A protein surface that mixes apolar side chains with polar groups and exposed loop backbone poses a double problem. A binder has to cover the apolar parts closely, yet compensate each polar group it buries for the water displaced. Here that surface belongs to a U-box domain-containing protein from Pentapetalae, possibly a single domain of it, and the binder is an antibody Fv.

Target sequence: MDDIEVPTYFICPISLQIMKDPVTAATGITYDRESIEHWLLTCKNTTCPVTQQPLPPDSDLTPNHTLRRLIQAWCIDNASLGVDRIPIDPETFPRQIPFL

Starting design: VH: EVQLQESGPSLVKPSQTLSLTCSVTGDSISFIGWSWIRKFPGNKLEYMGYINSSGDTKYHPSLKSRISITRDTSKNQHYLQLSSVTTEDTATYYCANSIMTYWGEGTLVTVSA VL: DIVLTQSPATLSVTPGDSVSLSCRASQSIGDYLHWYQQKSHESPRLLIKYTDELQSGIPSRFSGSGSGTDFTLSINSVETEDFGMYFCQQTASRRWTFGGGTKLEIK

Backbone model:
């Protein structure tokens, strides 16, 4: 299978995976929540991985709901190429019927 | 502090497989992507490819038929294999983290008969 | 593949001079352009991410600018420790590529 053309802005700079829960750090850089939380809390780093500017361990990680929806739409459109879905935002799509 | 160290043979014969190991200390490799880069004589850099945190790989198209990047998260190591080498594969090989802030010291691999 | 063309290939300067290094992309890469320094016998060092985001610990005499296809690394008042190779890199496509490099050397 040829490489799937994934928009670069859907890829977490840390994990190099499509982001499942994109969050924006105080430095303006968007990461997958799991990756940036591991970086800050588990590894006890105090800097933004991309900019290396200070980033407090408990700093606000602002959900990027628009990007999440764009990634979800892209993943759905590309499911036939082996792209996995990302979790549905519970606040936007209440779980009344299983999505998968 | 995260530290990376490349290891492997410094001399490889043509047609053989070049095999290198990147050993990582100071963090687990299962949570971040990792890259291999090489520098040719003449100071040209080539990005060879990466392995992401789930184990999926992406390779430079010119290398795709000959390259394999793998990892062993239990040993905190990732590996480069480049098959069917020629003298044109002589280079200094580096491993680096996905955000390119930590690089190994590099290891020179010479391909000659 | 996205080709990055760096110019000049060699730039000879006296410490204290201000310089600009060019990187041009074969197609628009937005702001996904990064700069590295590599001194003799050292590994590359990341200077700037995303065109103009100066990395922590990098002196403020370094700056980046540009967009689309034309990018510049500027060094205001070159110091002796700045001599070496400078490379640009793009990550706009997942097939990341480097430029051919600019050697900054003492005149």
């Amino acid at each position: 299978m040829d490489d799937i053309e994934v928009p670069t802005y859907f890829i977490c700079p840390i994990s190099l995976q499509i982001m499942k829960d994109p969050v924006t750090a105080a430095t303006g850089i968007t990461y997958d929540r799991e990756s940036i939380e591991h970086w800050l809390l588990t590894c006890k780093n105090t800097t933004c991985p991309v900019t290396q500017q200070p980033l407090p361990p408990d700093s606000d990680l602002t959900p990027n709901h628009t990007l999440r929806r764009l990634i979800q739409a892209w993943c759905i459109d590309n499911a036939s190429l082996g792209v996995d879905r990302i979790p549905i935002d519970p606040e936007t799509f209440p779980r009344q019927i299983p999505f998968l | 502090e995260v530290q990376l160290q490349e290891s492997g043979p410094s001399l490889v014969k043509p047609s053989q497989t070049l095999s290198l190991t990147c050993s990582v200390t100071g963090d687990s490799i299962s949570f971040i992507g990792w890259s291999w880069i090489r520098k040719f004589p003449g100071n040209k850099l080539e990005y060879m490819g990466y392995i992401n945190s789930s184990g999926d790989t992406k390779y430079h198209p010119s290398l795709k038929s000959r390259i394999s990047i793998t990892r062993d998260t239990s040993k905190n190591q990732h590996y480069l294999q480049l098959s069917s080498v020629t003298t044109e594969d002589t280079a200094t090989y580096y491993c680096a983290n996905s955000i390119m802030t930590y690089w190994g010291e590099g290891t020179l691999v010479t391909v000659s008969a | 593949d996205i080709v990055l063309t760096q110019s000049p290939a060699t730039l000879s300067v006296t410490p204290g001079d201000s310089v600009s290094l060019s990187c041009r992309a074969s197609q628009s890469i937005g702001d996904y352009l990064h700069w590295y320094q590599q001194k003799s016998h050292e590994s590359p060092r990341l200077l700037i991410k995303y065109t103009d985001e100066l990395q922590s610990g990098i002196p403020s005499r370094f700056s980046g600018s540009g967009s689309g296809t034309d990018f510049t690394l500027s060094i205001n008042s070159v110091e002796t420790e700045d001599f070496g190779m400078y490379f640009c890199q793009q990550t706009a496509s997942r097939r990341w590529t480097f430029g051919g490099g600019t050697k900054l050397e003492i005149k």

Nothing here is measured in a laboratory: the structures are predicted, and each effect is judged from the computed interface. Binder residues are labelled VH or VL and numbered sequentially along each chain, without an antibody numbering scheme. Each step modifies the incumbent, the best design so far. The starting design has no reliably predicted position on the target.

## Step 1: VH position 31

The variant with VH Phe31 to Ser behaves in the model as a compromised binder. Serine removes an aromatic ring from CDR-H1, which may cost apolar surface. Neither version docks reliably, so no particular contact can be blamed. The phenylalanine stays.

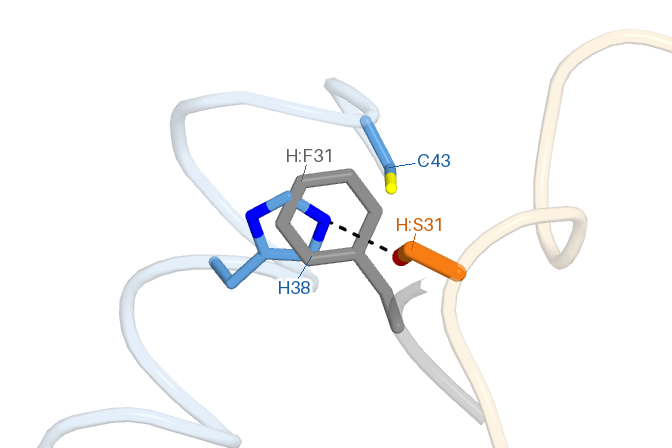
VH Phe31 to Ser near target His38 and Cys43, with the old binder laid onto the new pose, the old side chain gray, the new one orange and target residues blue. Dashes in these pictures mark polar contacts in a single prediction; only those that persist from model to model count as bonds in the text.

## Step 2: VH position 50

Binding is evaluated for VH Tyr50 to Leu, which is predicted to hurt it. Leucine keeps this CDR-H2 position hydrophobic but gives up a flat ring and a hydroxyl. With both placements uncertain, we cannot tell which matters. The replacement is dropped.

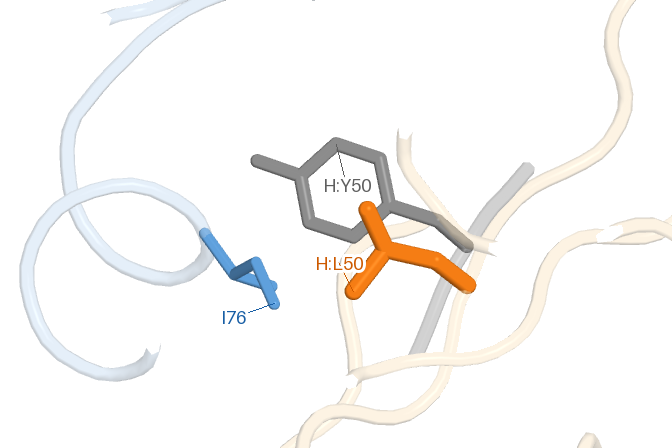
VH Tyr50 to Leu near target Ile76, with the old binder laid onto the new pose.

## Step 3: VL position 32

For VL Tyr32 to Ser, predicted target affinity is lower than the incumbent's. Both side chains carry a hydroxyl, so CDR-L1 perhaps misses the ring's bulk or reach, although there is no dependable complex to confirm it. The tyrosine is retained.

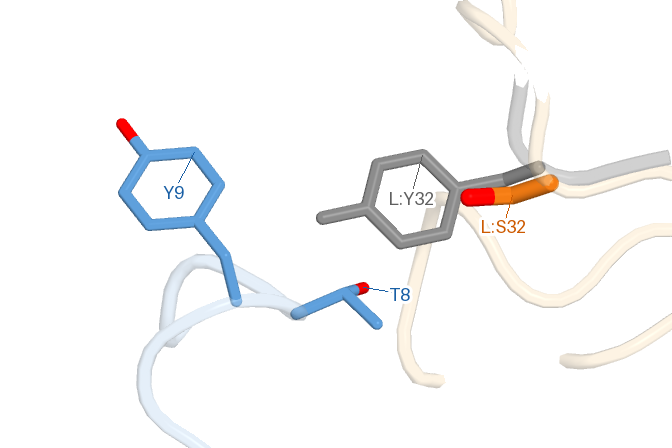
VL Tyr32 to Ser beside target Thr8 and Tyr9.

## Step 4: VH position 52

The VH Asn52 to Gln variant is modelled as a poorer binder. Glutamine offers the same amide one methylene farther from the CDR-H2 backbone. Docking remains unresolved, so contacts cannot explain the loss, and the starting design stands.

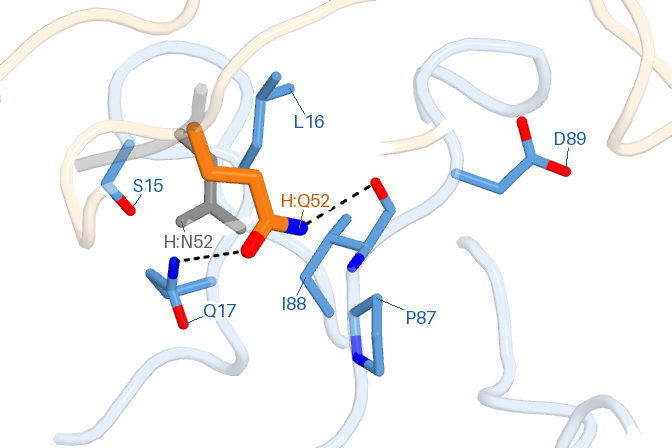
VH Asn52 to Gln with target Ser15, Leu16, Gln17, Pro87, Ile88 and Asp89.

## Step 5: VH position 33 and VL position 92

Binding is evaluated for VH Gly33 to Arg together with VL Ala92 to Val, and the pair is predicted to weaken it. CDR-H1 receives a long cation and CDR-L3 a branched side chain. Either could be hard to accommodate, but neither design has a trustworthy pose. Both replacements are discarded.

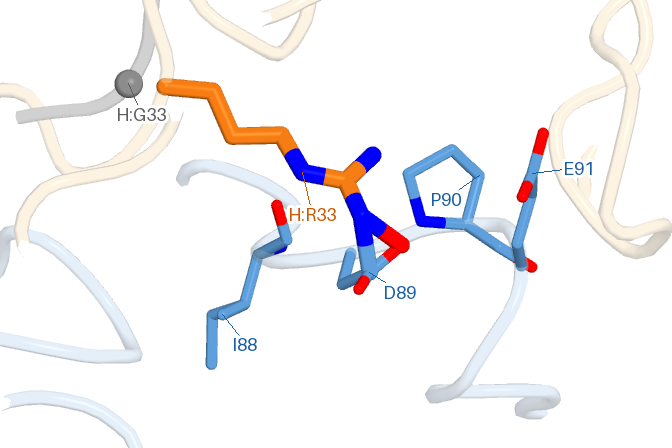
VH Gly33 to Arg near target Ile88, Asp89, Pro90 and Glu91, with the old binder laid onto the new pose.

## Step 6: VL position 55

With VL Gln55 to Leu, computed affinity is higher than the incumbent's. The Fv now takes a defined position, with this CDR-L2 leucine resting against target loop residues Thr51 and Gln52. Leucine is close to glutamine in size but has no amide to desolvate, so it plausibly covers the carbon atoms of these polar residues at less cost. This variant becomes the incumbent.

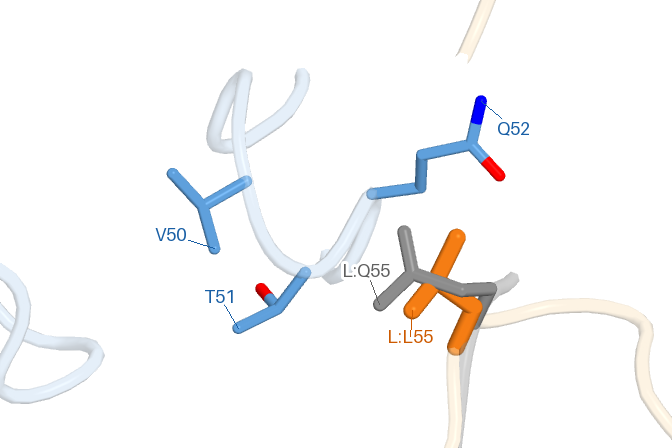
VL Gln55 to Leu beside target Val50, Thr51 and Gln52.

## Step 7: VL position 50

The VL Tyr50 to Gly variant behaves as a weaker binder in the prediction. In the incumbent, this CDR-L2 ring lies against target Ile29 and Val50, both apolar. Glycine leaves no side chain to cover them and may loosen the loop, which could explain why the pose becomes uncertain. The tyrosine stays.

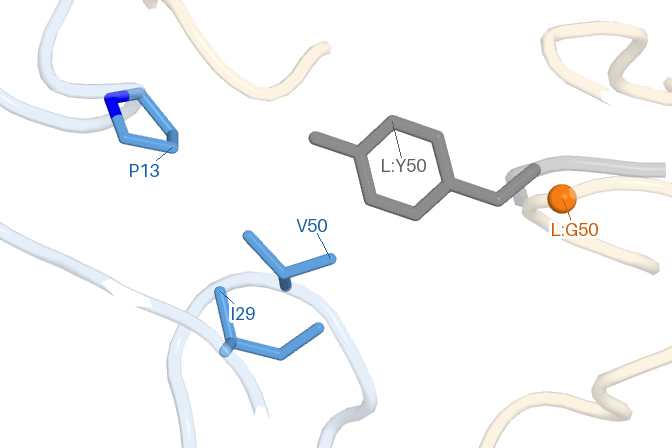
VL Tyr50 to Gly with target Pro13, Ile29 and Val50.

## Step 8: VL positions 32 and 55

VL Tyr32 to Ser and VL Leu55 to Asn are evaluated together and are predicted to hurt binding severely. Beforehand, the tyrosine contacts target Thr8, and the leucine contacts target Thr51 and Gln52. Afterwards, no reliable pose remains. Smaller polar side chains probably undermine packing at both places, consistent with steps 3 and 6, but their shares of the loss cannot be separated. Neither is kept.

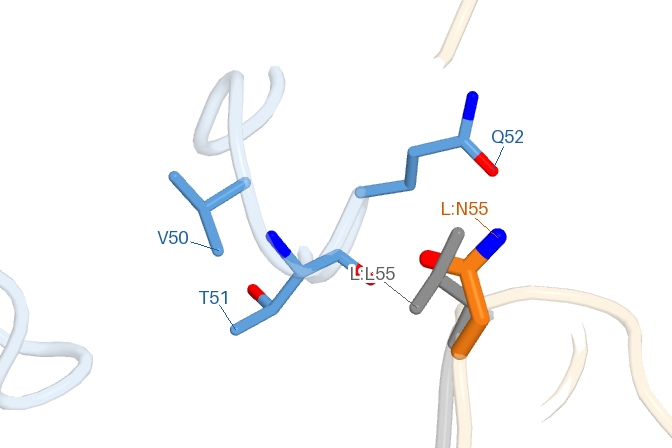
VL Leu55 to Asn near target Val50, Thr51 and Gln52, with the variant laid onto the earlier design's pose.

## Step 9: VH position 54

For VH Ser54 to Tyr, expected affinity is far below the incumbent's. This CDR-H2 serine only grazes target Gln17, yet with tyrosine the model no longer settles on a complex. The ring may be too large for the available space: a light contact does not guarantee room to grow. The serine remains.

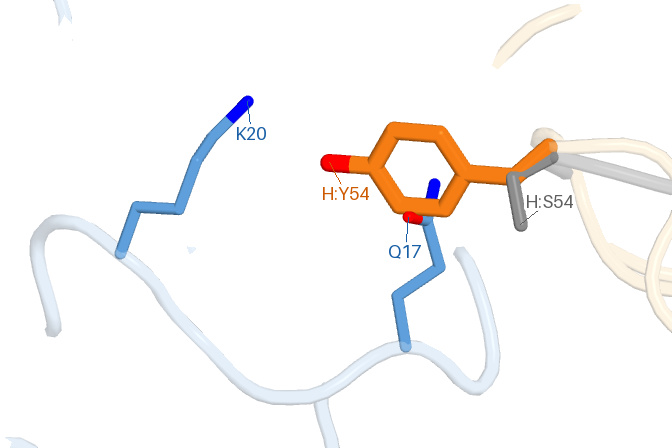
VH Ser54 to Tyr near target Gln17 and Lys20, with the variant laid onto the earlier design's pose.

## Step 10: VH position 57

The VH Thr57 to Val variant is modelled as roughly equivalent to the incumbent. A methyl replaces a hydroxyl at a CDR-H2 position with no persistent target contact in either form. Elsewhere, VL Arg94 gains a hydrogen bond to the backbone of target Ile4, while VL Arg95 loses a salt bridge to target Asp2. The incumbent is unchanged.

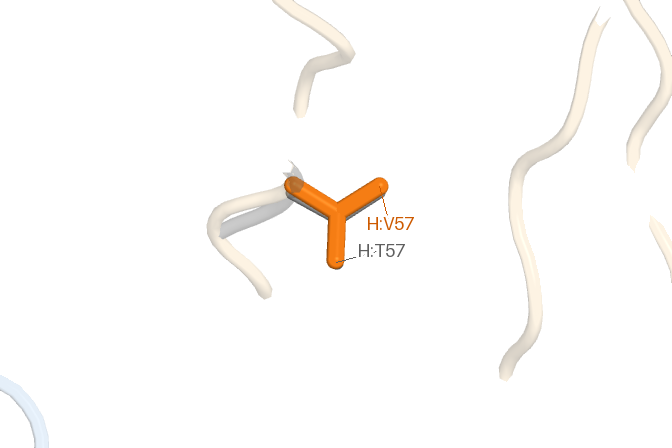
VH Thr57 to Val, with no target residue near enough to draw.

## Step 11: VH position 32

Binding is evaluated for VH Ile32 to Phe, which is predicted to help. In CDR-H1, isoleucine touches target Ile14. Phenylalanine keeps that contact and also reaches target Trp39 on a helix, so the likely benefit is one ring spanning two hydrophobic residues.

VH Lys58 also gains a hydrogen bond to the backbone of target Asp2, which may contribute. The two VL arginines change contacts as in step 10, where this brought no evident benefit. The phenylalanine is carried forward.

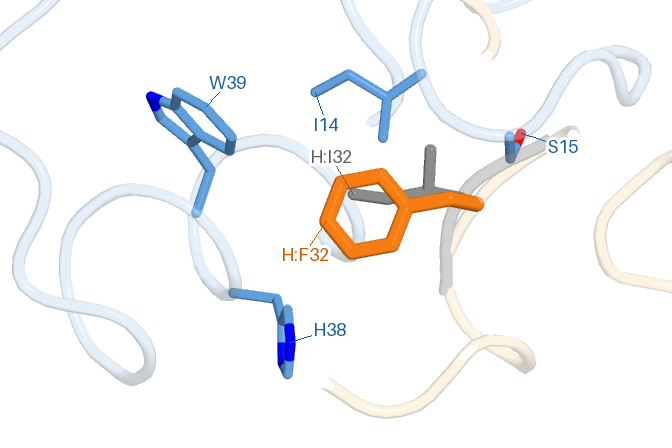
VH Ile32 to Phe among target Ile14, Ser15, His38 and Trp39.

## Step 12: VH position 53 and VL position 95

With VH Ser53 to Thr and VL Arg95 to Lys, predicted affinity is similar to the incumbent's. In CDR-H2, threonine preserves serine's packing and backbone hydrogen bond with target Ser15, and its hydrogen bond to target Gln17. In CDR-L3, lysine does not maintain arginine's salt bridge to target Asp3, suggesting that this bridge matters little. Neither replacement is adopted.

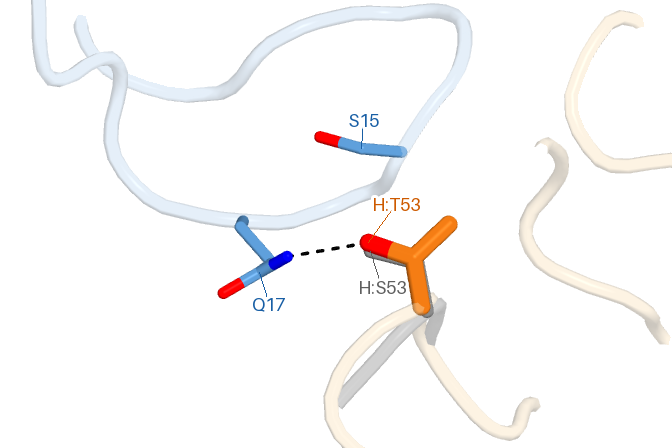
VH Ser53 to Thr beside target Ser15 and Gln17.

## Step 13: VH position 101

The VH Thr101 to Asn variant behaves in the model as an improved binder. In CDR-H3, threonine leans on target Gln52, whereas asparagine hydrogen-bonds to the backbone of target Pro49. Proline's backbone offers only an acceptor, its carbonyl, which suits an amide donor.

VH Ile99 also gains contact with target Val50, while VL Ala92 loses a backbone hydrogen bond to target Thr8. A closer fit of CDR-H3 to the target loop seems to outweigh that loss. The asparagine joins the incumbent.

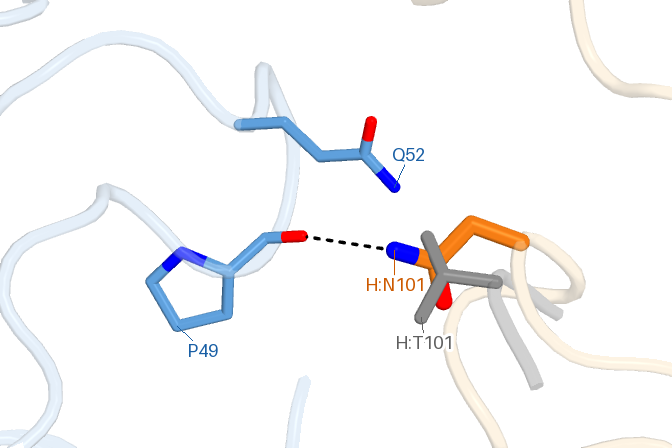
VH Thr101 to Asn beside target Pro49 and Gln52.

## Step 14: VL positions 53 and 91

VL Glu53 to Met and VL Thr91 to Asp are evaluated together and are predicted to strengthen binding. In CDR-L2, glutamate scarcely reaches target Thr51, while methionine settles against both target Ile29 and Thr51. A flexible, uncharged chain should suit that partly apolar patch. In CDR-L3, aspartate keeps threonine's backbone hydrogen bond to target Thr8.

The neighbours adjust too. VL Ala92 recovers its bond to target Thr8, and VL Arg94 trades packing against target Val6 for packing and a backbone hydrogen bond with target Glu5. VL Leu55 loses contact with target Gln52. Neither replacement can be credited alone, and both are carried forward.

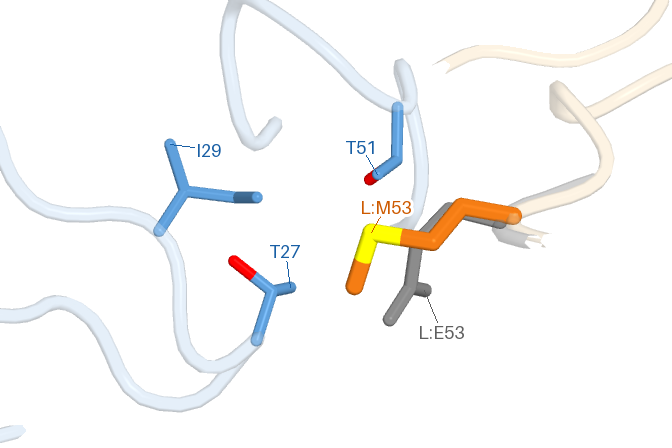
VL Glu53 to Met with target Thr27, Ile29 and Thr51.

## Step 15: VH position 98 and VL position 30

For VH Ser98 to Ala with VL Gly30 to Asp, computed affinity is about level with the incumbent's. In CDR-H3, alanine still touches target Leu16 but loses serine's hydrogen bonds to the backbone of target Pro13 and Ile14. Those bonds may do little more than repay the cost of desolvating the hydroxyl. VL position 30 makes no lasting target contact either way. The pair is set aside.

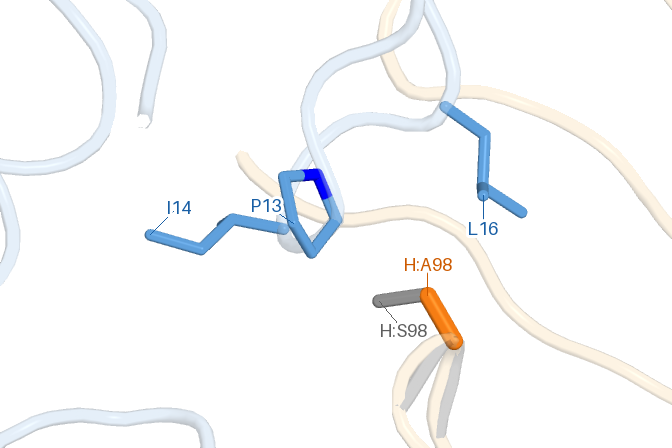
VH Ser98 to Ala among target Pro13, Ile14 and Leu16.

## Step 16: VL position 32

The VL Tyr32 to Phe variant is predicted to bind about as well as the incumbent. The ring keeps its contact with target Thr8 and adds target Tyr9. Set beside the serine result in step 3, this suggests that the ring matters more than the hydroxyl. The incumbent keeps tyrosine.

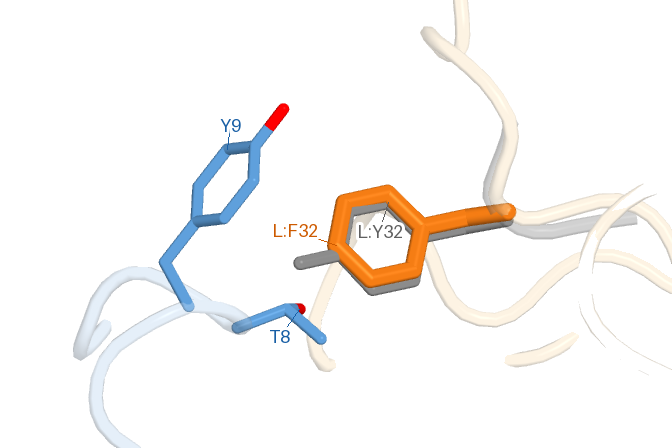
VL Tyr32 to Phe beside target Thr8 and Tyr9.

## Step 17: VL position 30

Binding is evaluated for VL Gly30 to Asp alone, which neither helps nor hurts appreciably in the model. Neither residue engages the target steadily from this CDR-L1 position. It is therefore unlikely that aspartate masks a substantial penalty from the alanine in step 15. The glycine stays.

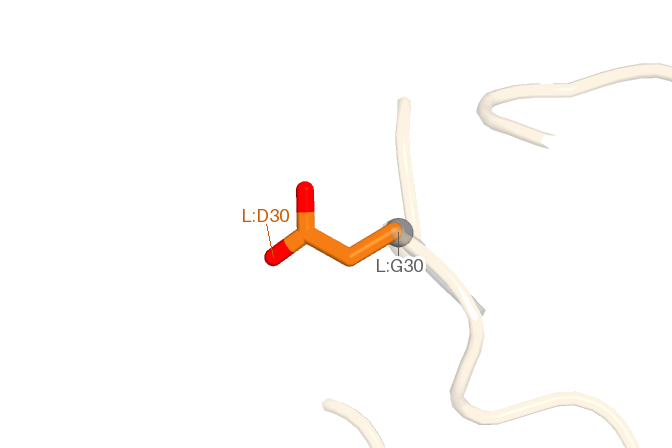
VL Gly30 to Asp, with no target residue close enough to show.

## Step 18: VH position 99

With VH Ile99 to Val, expected affinity is similar to the incumbent's. One carbon smaller, valine still meets target Pro13 and Val50 but no longer reaches target Pro49. The remaining apolar contacts apparently suffice at this CDR-H3 position. The isoleucine is retained.

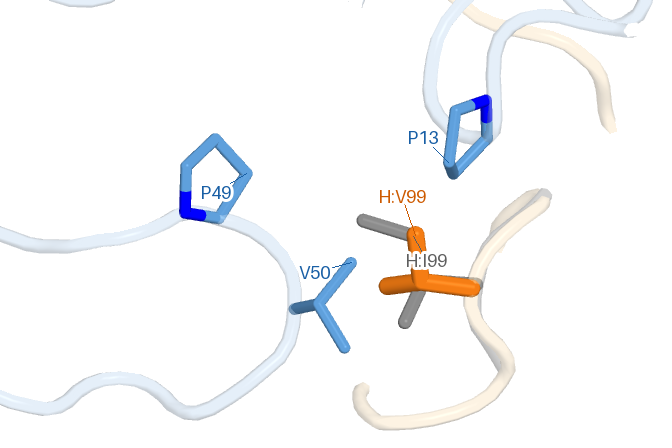
VH Ile99 to Val among target Pro13, Pro49 and Val50.

## What the predictions favor

The overall best is the design from step 14, predicted to bind far better than the start and with a confidently modelled interface. It carries VH Ile32 to Phe, VH Thr101 to Asn, VL Glu53 to Met, VL Gln55 to Leu and VL Thr91 to Asp.

Final design: VH: EVQLQESGPSLVKPSQTLSLTCSVTGDSISFFGWSWIRKFPGNKLEYMGYINSSGDTKYHPSLKSRISITRDTSKNQHYLQLSSVTTEDTATYYCANSIMNYWGEGTLVTVSA VL: DIVLTQSPATLSVTPGDSVSLSCRASQSIGDYLHWYQQKSHESPRLLIKYTDMLLSGIPSRFSGSGSGTDFTLSINSVETEDFGMYFCQQDASRRWTFGGGTKLEIK

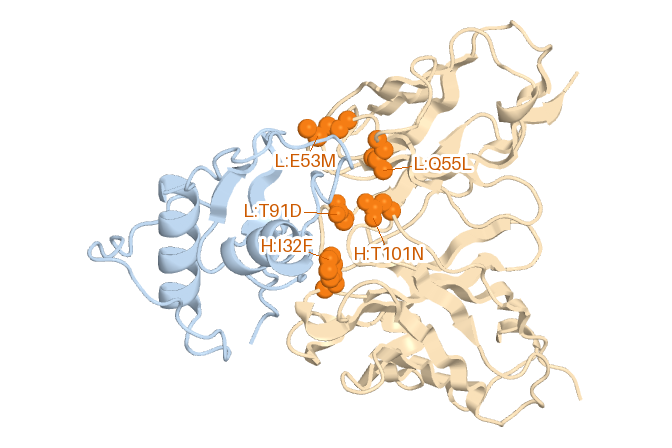
The whole final complex, with the target pale blue, the binder pale orange and side chains that differ from the start as orange spheres.

The predictions favor hydrophobic cover from both chains. In VH, an aromatic ring at position 32 spans target Ile14 and Trp39, and a branched aliphatic residue at 99 meets target Pro13 and Val50. VH Phe31 lies against target His38, while VH Tyr50 and VL Trp96 share target Leu16. VL Tyr50, Met53 and Leu55 cover target Ile29 and Thr51, although the methionine is supported only in combination with VL Asp91. At VL position 32, either tyrosine or phenylalanine serves against target Thr8.

The favored polar contacts largely involve backbone. VH Asn101 and Asn52 bond to the main chain of target Pro49 and Leu16 respectively. VH Gly33, VH Ser53 and VL Ser56 pair backbone to backbone with target Ile14, Ser15 and Thr51, and VL positions 91, 92 and 94 hydrogen-bond to target Thr8. The hydroxyl of VH Ser98 and the salt bridge from VL Arg95 appear dispensable.

The predictions argue against removing the rings at VH 31, VH 50, VL 32 or VL 50, lengthening VH Asn52, putting a large ring at VH 54, or combining arginine at VH 33 with valine at VL 92. They also prefer leucine to an amide at VL 55. Overall, they favor apolar side chains sized to the target's exposed patches, with compact polar groups placed where its loop backbone offers a partner.